Side-chain edits in a nanobody directed at enterobactin synthase component D

The target is enterobactin synthase component D from Bacteroidales, and the sequence used may be a single domain of the protein. Its site is formed by helices bearing basic and hydrophobic side chains, together with neighbouring strands and loops. The binder is a 113-residue nanobody, numbered sequentially along its chain rather than by an antibody convention. Every structure described here, and every gain, loss or lack of change in binding, is computed rather than measured.

Target sequence: MPLFATYESPRRAIWQITESSEELFAHFADREKQLPALEKIKTEKRRTEWLAVRLLLKELLGEEAVIAYHPNGAPFLPDHPLSISISHTNGYAAVLLQKDKPAGIDIEYRSDRIQKIRERFLSEAENNAIDPAHTSEHLLIYWCAKETLFKLIPEEEIDFREHLHIHPFPYATTGILSISESRSPHKRTYQLRYEVNEEFVVVWEE

Starting nanobody: QVQLVESGGGLVQPGRSLRLSCAASGYTFPIIYMAWYRQAPGKQRELVASIFLHGKATYADSVKGRFTISRDNGKNTVYLQMNSLKPEDTAVYYCNVDDEDYWGQGTQVTVSS

Predicted structure:
């Protein structure tokens, strides 16, 4: 099943990538328009991610649409009055659309590898708040939350340990967390939603 | 099977530049954290520079302002641009991903008159 899930409020969708790039490409109506960009992508893995993202966008909009990129690499929709966020991980791609505010989503495949780098992106206080019964899952929520916030704020010199602060919360497989940033002039606090299942962790701004 | 292949080392005079590359293959997941370490003869391996998936970089004090780390996420490749090289930069340089205890052969950098 290529399309994994679609959601409202905010509009978002997840694709489970099981197809070849040729199979994904066959779903497009205007393949000639897609081909020049697709030919520049060197690996099959990246081609499938690129195509899956465009199919997700087609599903959410009901039509094929163009994704353009700002100089900093952030995506935007030149022909639609919506903000877009894109994330992909091992075997999954996610797209989220927002109206009248920035879009943020991050998806990460479940793995214990995050435990090895926890000191690289968490403060001592944040590390002390990690549930020892669910260490990898809880760390992945923290990582995804910081990646999501990084997409929502325009600052480029962000230190995840110094500038992004997740308020303590007990582990659960779904929930809401609060995260503050100290880098921008506004020094805002954001509410992010998260879900953990057997395959991945996903975090987004509602 | 995962592999780390470092390249770009060589023998150079003080003040010159080198650009190191490291290709990581066999990973089916996005690599969150990539780093360059170096090890001089008789010394411990030390962190030189590191970079997260989103591009945030950190540097050892001894290389700040001279070295620049970057990554190409599409190729799972990390780079180290080394400018204003000094004799004390002489070492074997290794890349590392996600702080795993797995190392390639490294690439020798020698800075001498």

In the starting model, the nanobody's Tyr33 (CDR1), framework Tyr37 and Asp99 (CDR3) make polar contacts with target Arg120. From CDR2, Phe52 rests against the target's Arg120, Phe121 and Trp143, while His54 hydrogen-bonds to its Glu147. Each round edits the reference, meaning the best design so far, and is compared with it.

Round 1. Under I31T and Y33F, both in CDR1, predicted binding to the target is worse. In the reference, Ile31 has no stable contact, whereas Tyr33 lies against target Ile117 and Arg120 and hydrogen-bonds to the latter. Phenylalanine lacks the hydroxyl for that bond, but the variant cannot be placed reliably on the target, so neither edit can be singled out. Both are discarded.

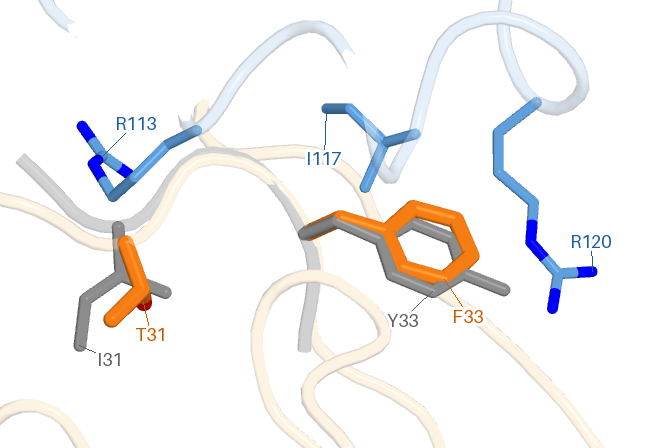
Y33F and I31T with target Arg113, Ile117 and Arg120, showing old side chains in gray, new ones in orange and target residues in blue. In every panel, a dashed line is a polar contact in that particular model; the text goes by what most predictions agree on, which may be fewer bonds.

Round 2. The mutant carrying L53S and H54F in CDR2 has its predicted binding roughly preserved. Position 53 only grazes the target as either leucine or serine. His54 hydrogen-bonds to target Glu147 and contacts Phe150 and Phe160, while Phe54 merely leans on Glu147. The contacts do not explain why these losses cost so little. The reference stands.

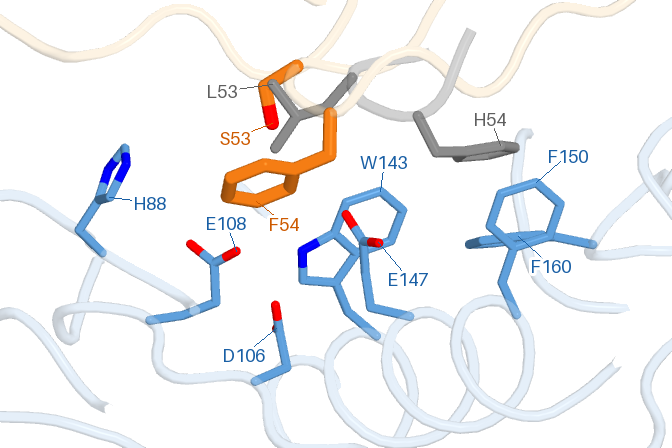
H54F and L53S with target residues including Trp143, Glu147, Phe150 and Phe160.

Round 3. The predicted affinity conferred by F29M and Y33F about equals that of the reference. In CDR1, Phe29 lies on target Tyr109 and Arg113, and Met29 on Asn90 and Tyr109. Phe33 keeps the tyrosine's packing without its hydrogen bond. The binder's Pro30 gains a backbone hydrogen bond to target Arg113 as Glu100 loses its salt bridge there, so gains and losses may cancel. Neither edit is kept.

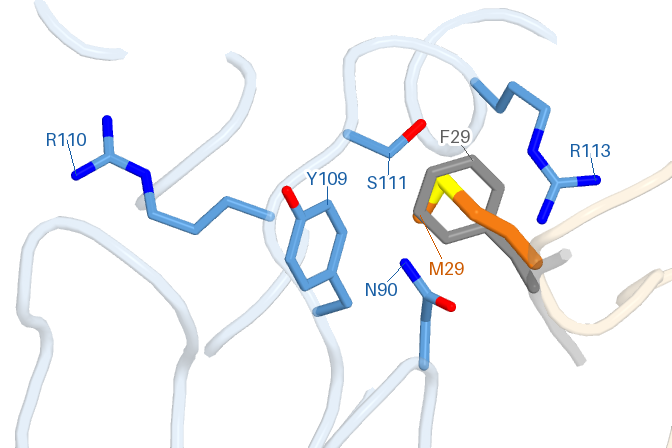
F29M with target residues including Asn90, Tyr109 and Arg113.

Round 4. Under F52K, modelled binding is essentially unaffected. The phenylalanine's packing on target Arg120, Phe121 and Trp143 gives way to a lysine salt bridge with Asp159, close to the like charge of Arg161. The whole nanobody shifts: its Tyr33 loses the bond to Arg120, and its Phe29 moves from target Tyr109 onto Ile114 and Ile117. The tie thus involves a different pose and says little about lysine in the original pocket. The edit is dropped.

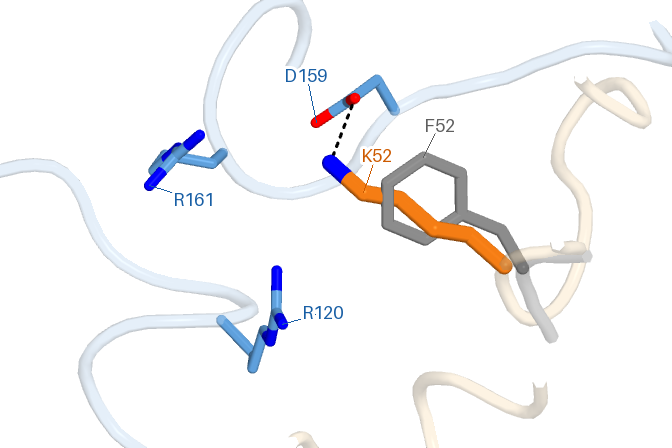
F52K with target Arg120, Asp159 and Arg161, the old binder being superimposed on the new pose.

Round 5. The I32L, T58S mutant shows enhanced predicted binding. In CDR1, Ile32 contacts target Ile117 and Trp143, whereas Leu32 sits against Ile114 and Ile117. Position 58, in CDR2, makes no lasting contact before or after. The binder's Phe52 also reaches target Phe160 and its Lys56 reaches Phe150, although Asp99 leaves Ile117. Leucine may fit the hydrophobic helix face better, but the edits are not tested apart. Both enter the reference.

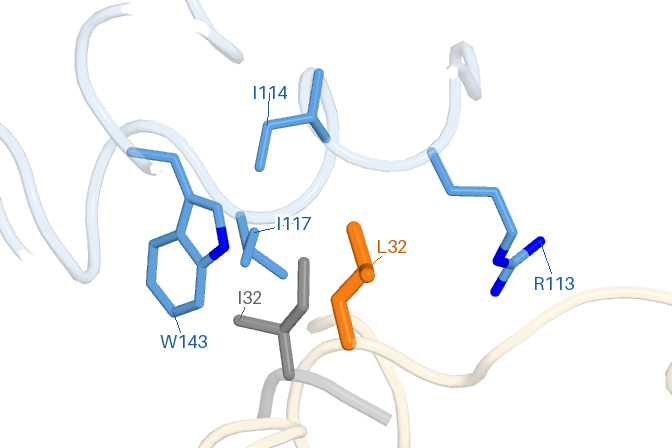
I32L with target Arg113, Ile114, Ile117 and Trp143.

Round 6. The predicted affinity conferred by K56A far exceeds that of the reference. Lys56, in CDR2, lies across target Phe150, Ile158 and Phe160 and hydrogen-bonds to the Ile158 backbone. Alanine retains only the phenylalanines. Nearby, the binder's His54 recovers its bond to Glu147 and meets Lys151, and Pro30 bonds through its backbone to Arg113, at the expense of some CDR3 contact with that arginine. Removing a long, charged side chain from an aromatic patch probably lets CDR2 settle more closely. K56A is carried forward.

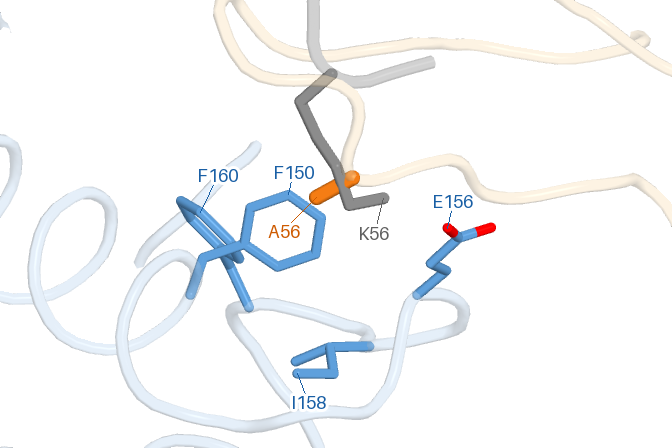
K56A with target Phe150, Glu156, Ile158 and Phe160.

Round 7. Under D99Y, binding is predicted to be far worse. Asp99, in CDR3, contacts target Ile117 and forms a salt bridge with Arg120. Tyrosine lies against Lys116 and Arg120 but has no charge to pair with either, and the binder's Phe29 loses touch with Arg113. An aromatic ring appears to be a poor substitute for a carboxylate on this basic helix. Asp99 stays.

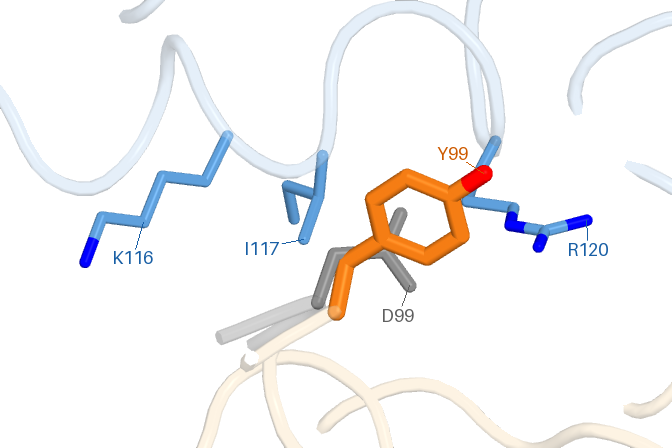
D99Y with target Lys116, Ile117 and Arg120.

Round 8. The Y33S mutant has diminished predicted binding. Like tyrosine, serine touches target Ile117 and hydrogen-bonds to Arg120, but it no longer packs against the arginine. This suggests that the ring contributes something a hydroxyl alone cannot supply. The reference is unchanged.

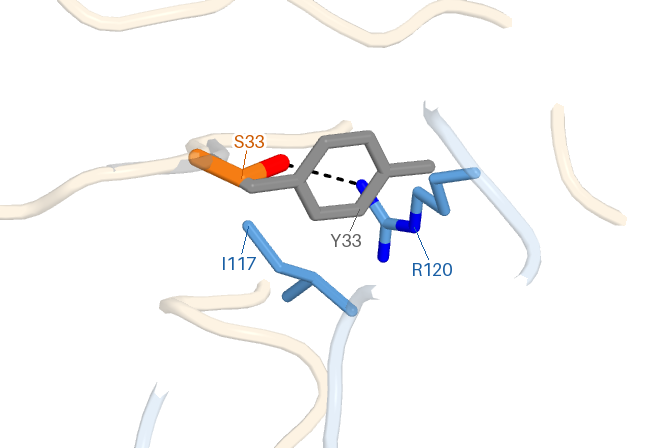
Y33S with target Ile117 and Arg120.

Round 9. The computed affinity conferred by L53K and E100L exceeds that of the reference. Leu53 only brushes target Trp143 and Glu147, whereas Lys53 forms a salt bridge with Glu108 and a hydrogen bond to the His88 backbone. In CDR3, Leu100 stays against target Lys116 but forfeits the glutamate's salt bridge, and in CDR1 Pro30 gains contact with Thr89. The lysine's pairing with an acidic strand is the likelier source of the gain, though it is never isolated. Both edits are adopted.

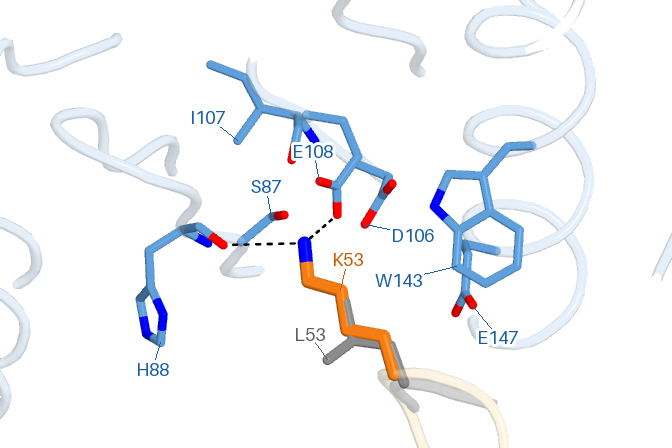
L53K with target residues including His88, Asp106, Glu108, Trp143 and Glu147.

Round 10. Under Y33F and G55T, predicted binding is far worse. Phe33 again keeps the packing on target Ile117 and Arg120 and loses the hydrogen bond. Position 55, in CDR2, skims Phe150 as either glycine or threonine. Because Y33F is tolerated in round 3, the missing hydroxyl may not be the whole cause; a β-branched residue could also strain a turn that relies on glycine. Both edits are rejected.

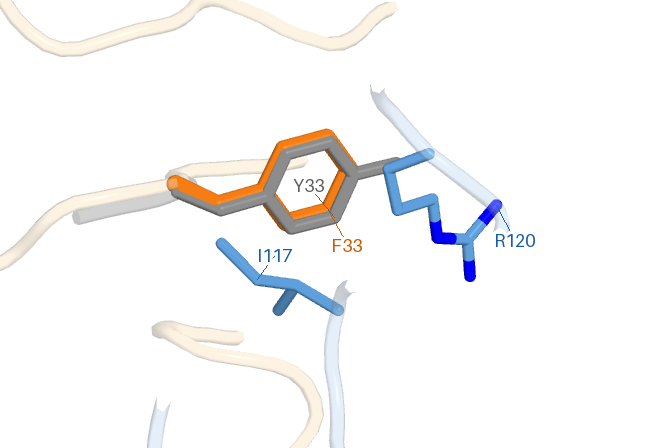
Y33F with target Ile117 and Arg120.

Round 11. The F52I mutant has sharply diminished predicted binding. Phe52 spans target Arg120, Phe121, Trp143 and Phe160, while isoleucine reaches only Trp143 and Phe160. With the rest of the interface unchanged, the smaller, β-branched side chain presumably leaves this aromatic pocket underfilled. Phe52 is retained.

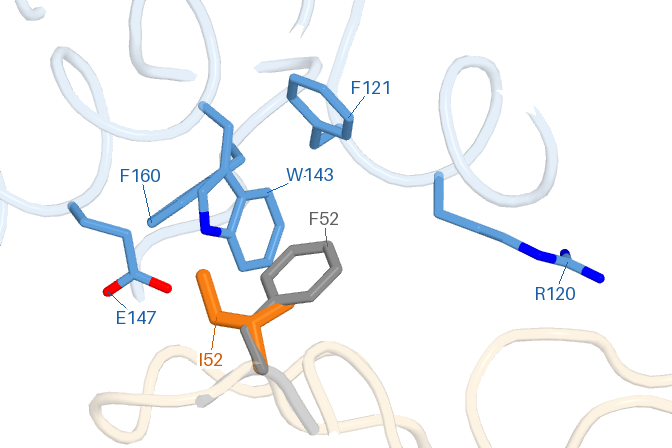
F52I with target Arg120, Phe121, Trp143, Glu147 and Phe160.

Round 12. The predicted affinity conferred by L32F and A56L trails that of the reference. Leu32 by now contacts target Glu108, Arg113, Ile117 and Trp143, and phenylalanine adds Ser111, Ile114 and Leu140. Leu56 trades Phe150 for Ile158, and the binder's His54 loses Lys151 and its Asp99 loses Lys116, while Tyr27 gains Arg113. The added bulk at either position may push neighbouring residues off the surface. Neither edit is retained.

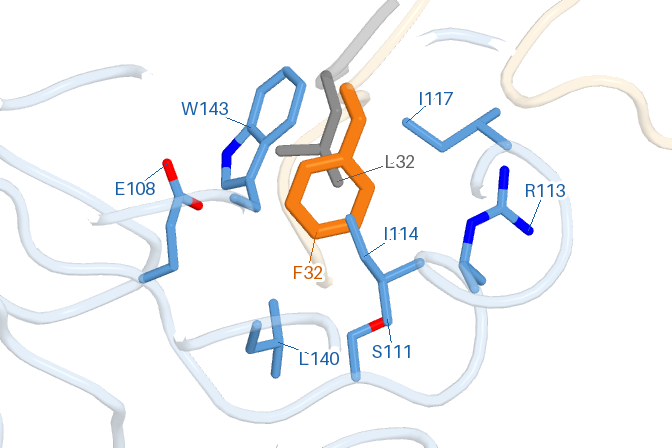
L32F with target residues including Glu108, Arg113, Ile114, Ile117, Leu140 and Trp143.

Round 13. Under F29M alone, computed binding is about the same. Methionine covers target Tyr109 and Arg113 just as phenylalanine does, which suggests that this contact does not require a ring. The reference keeps Phe29.

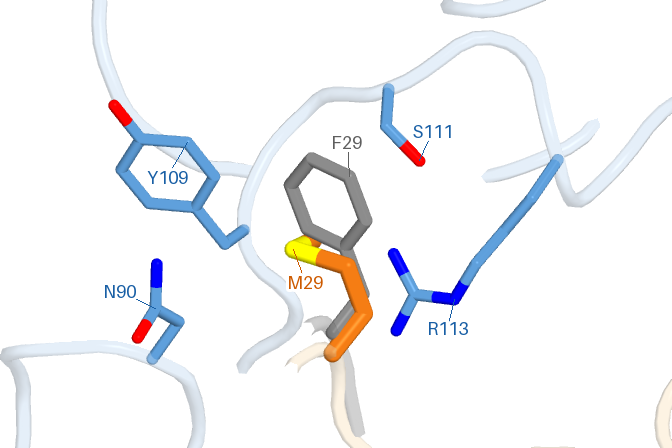
F29M with target Asn90, Tyr109, Ser111 and Arg113.

Round 14. The P30D, F52L mutant has its predicted binding largely preserved. Asp30 keeps the proline's backbone bond to target Arg113 and exchanges packing on Thr89 and Asn90 for salt bridges with Lys45 and Arg46, near the like-charged Glu49. Leu52, like isoleucine, gives up Arg120 and Phe121, while the binder's Lys53 gains Trp143. The new salt bridges may offset the lost packing, or leucine may fit better than isoleucine. The pair is not adopted.

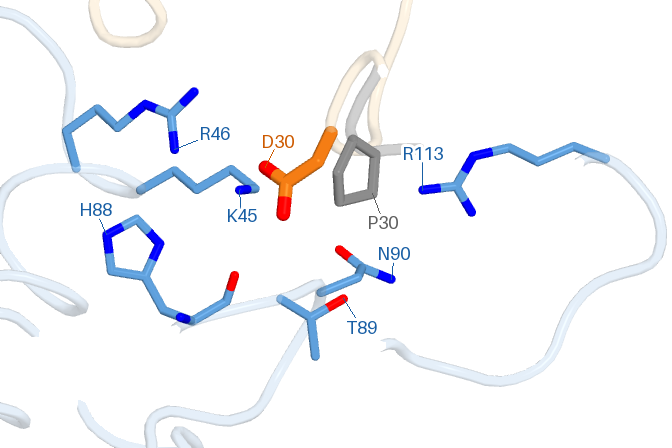
P30D with target residues including Lys45, Arg46, Thr89, Asn90 and Arg113.

Round 15. The modelled affinity conferred by F29V is level with that of the reference. Valine maintains the contacts with target Tyr109 and Arg113 and adds Asn90. Elsewhere, the binder's Ser58 hydrogen-bonds to Asp159 and its Asp99 slips off Lys116. Position 29 evidently accepts nonpolar side chains of differing size, and the reference stands.

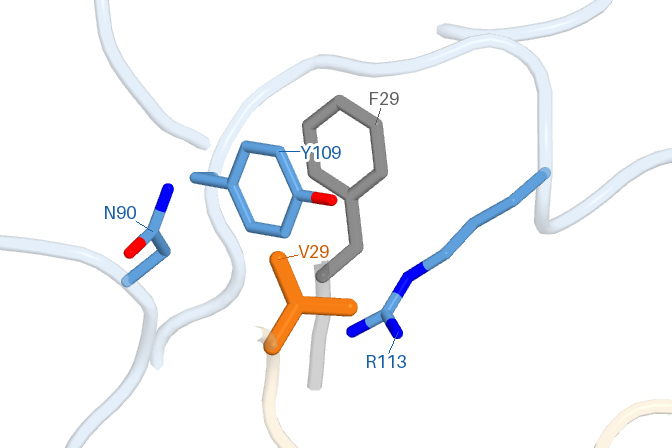
F29V with target Asn90, Tyr109 and Arg113.

Round 16. Under L32I and A56W, predicted binding is worse. Ile32 keeps target Ile117 and Trp143 but not Glu108 or Arg113. Trp56 leaves Phe150 and Phe160 for Glu157, Ile158 and Asp159. The binder's His54 picks up Phe160, but Phe52 loses it, and the hydrogen bonds from Lys53 to His88 and from His54 to Glu147 disappear. A large residue at position 56 may dislodge CDR2, although L32I could share responsibility. Both edits are discarded.

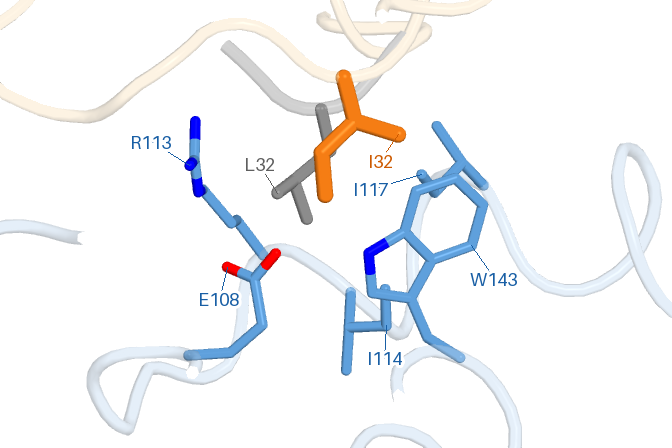
L32I with target Glu108, Arg113, Ile114, Ile117 and Trp143.

The best design overall is that of round 9, carrying I32L, L53K, K56A, T58S and E100L. It is predicted to bind far better than the starting nanobody, and its interface is modelled with confidence.

Final nanobody: QVQLVESGGGLVQPGRSLRLSCAASGYTFPILYMAWYRQAPGKQRELVASIFKHGAASYADSVKGRFTISRDNGKNTVYLQMNSLKPEDTAVYYCNVDDLDYWGQGTQVTVSS

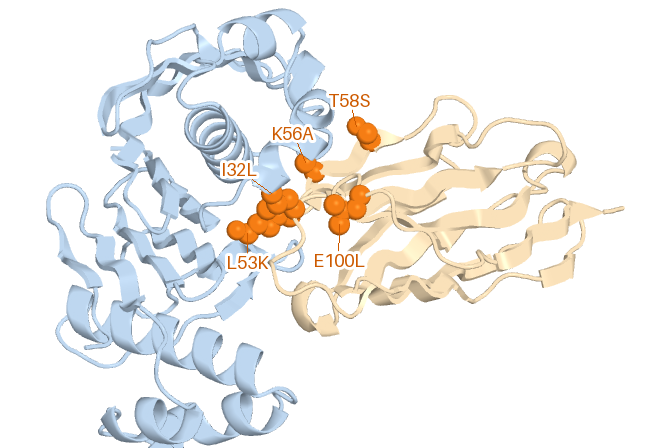
The final complex, with the target in pale blue, the binder in pale orange and side chains that differ from the start as orange spheres.

On the target's basic helix, the predictions favor a binder that surrounds Arg120 with a carboxylate at position 99 and a tyrosine at position 33, supported by framework Tyr37, while Asp98 pairs with Arg113. On the hydrophobic surface, they favor phenylalanine at position 52 against Phe121, Trp143 and Phe160, and a residue as small as alanine at position 56 beside Phe150. Leucine at position 32, against Ile117, and lysine at position 53, against Glu108, belong to favored combinations but are not tested alone. His54 bonds to target Glu147, though a variant replacing it fares about as well, and position 29 accepts phenylalanine, methionine or valine.

The predictions argue against tyrosine in place of the charge at position 99, serine at position 33, isoleucine at position 52 and lysine at position 56. With less certainty, because the edits come in pairs, they also disfavor other large side chains at position 56, phenylalanine at position 32 and threonine in place of Gly55.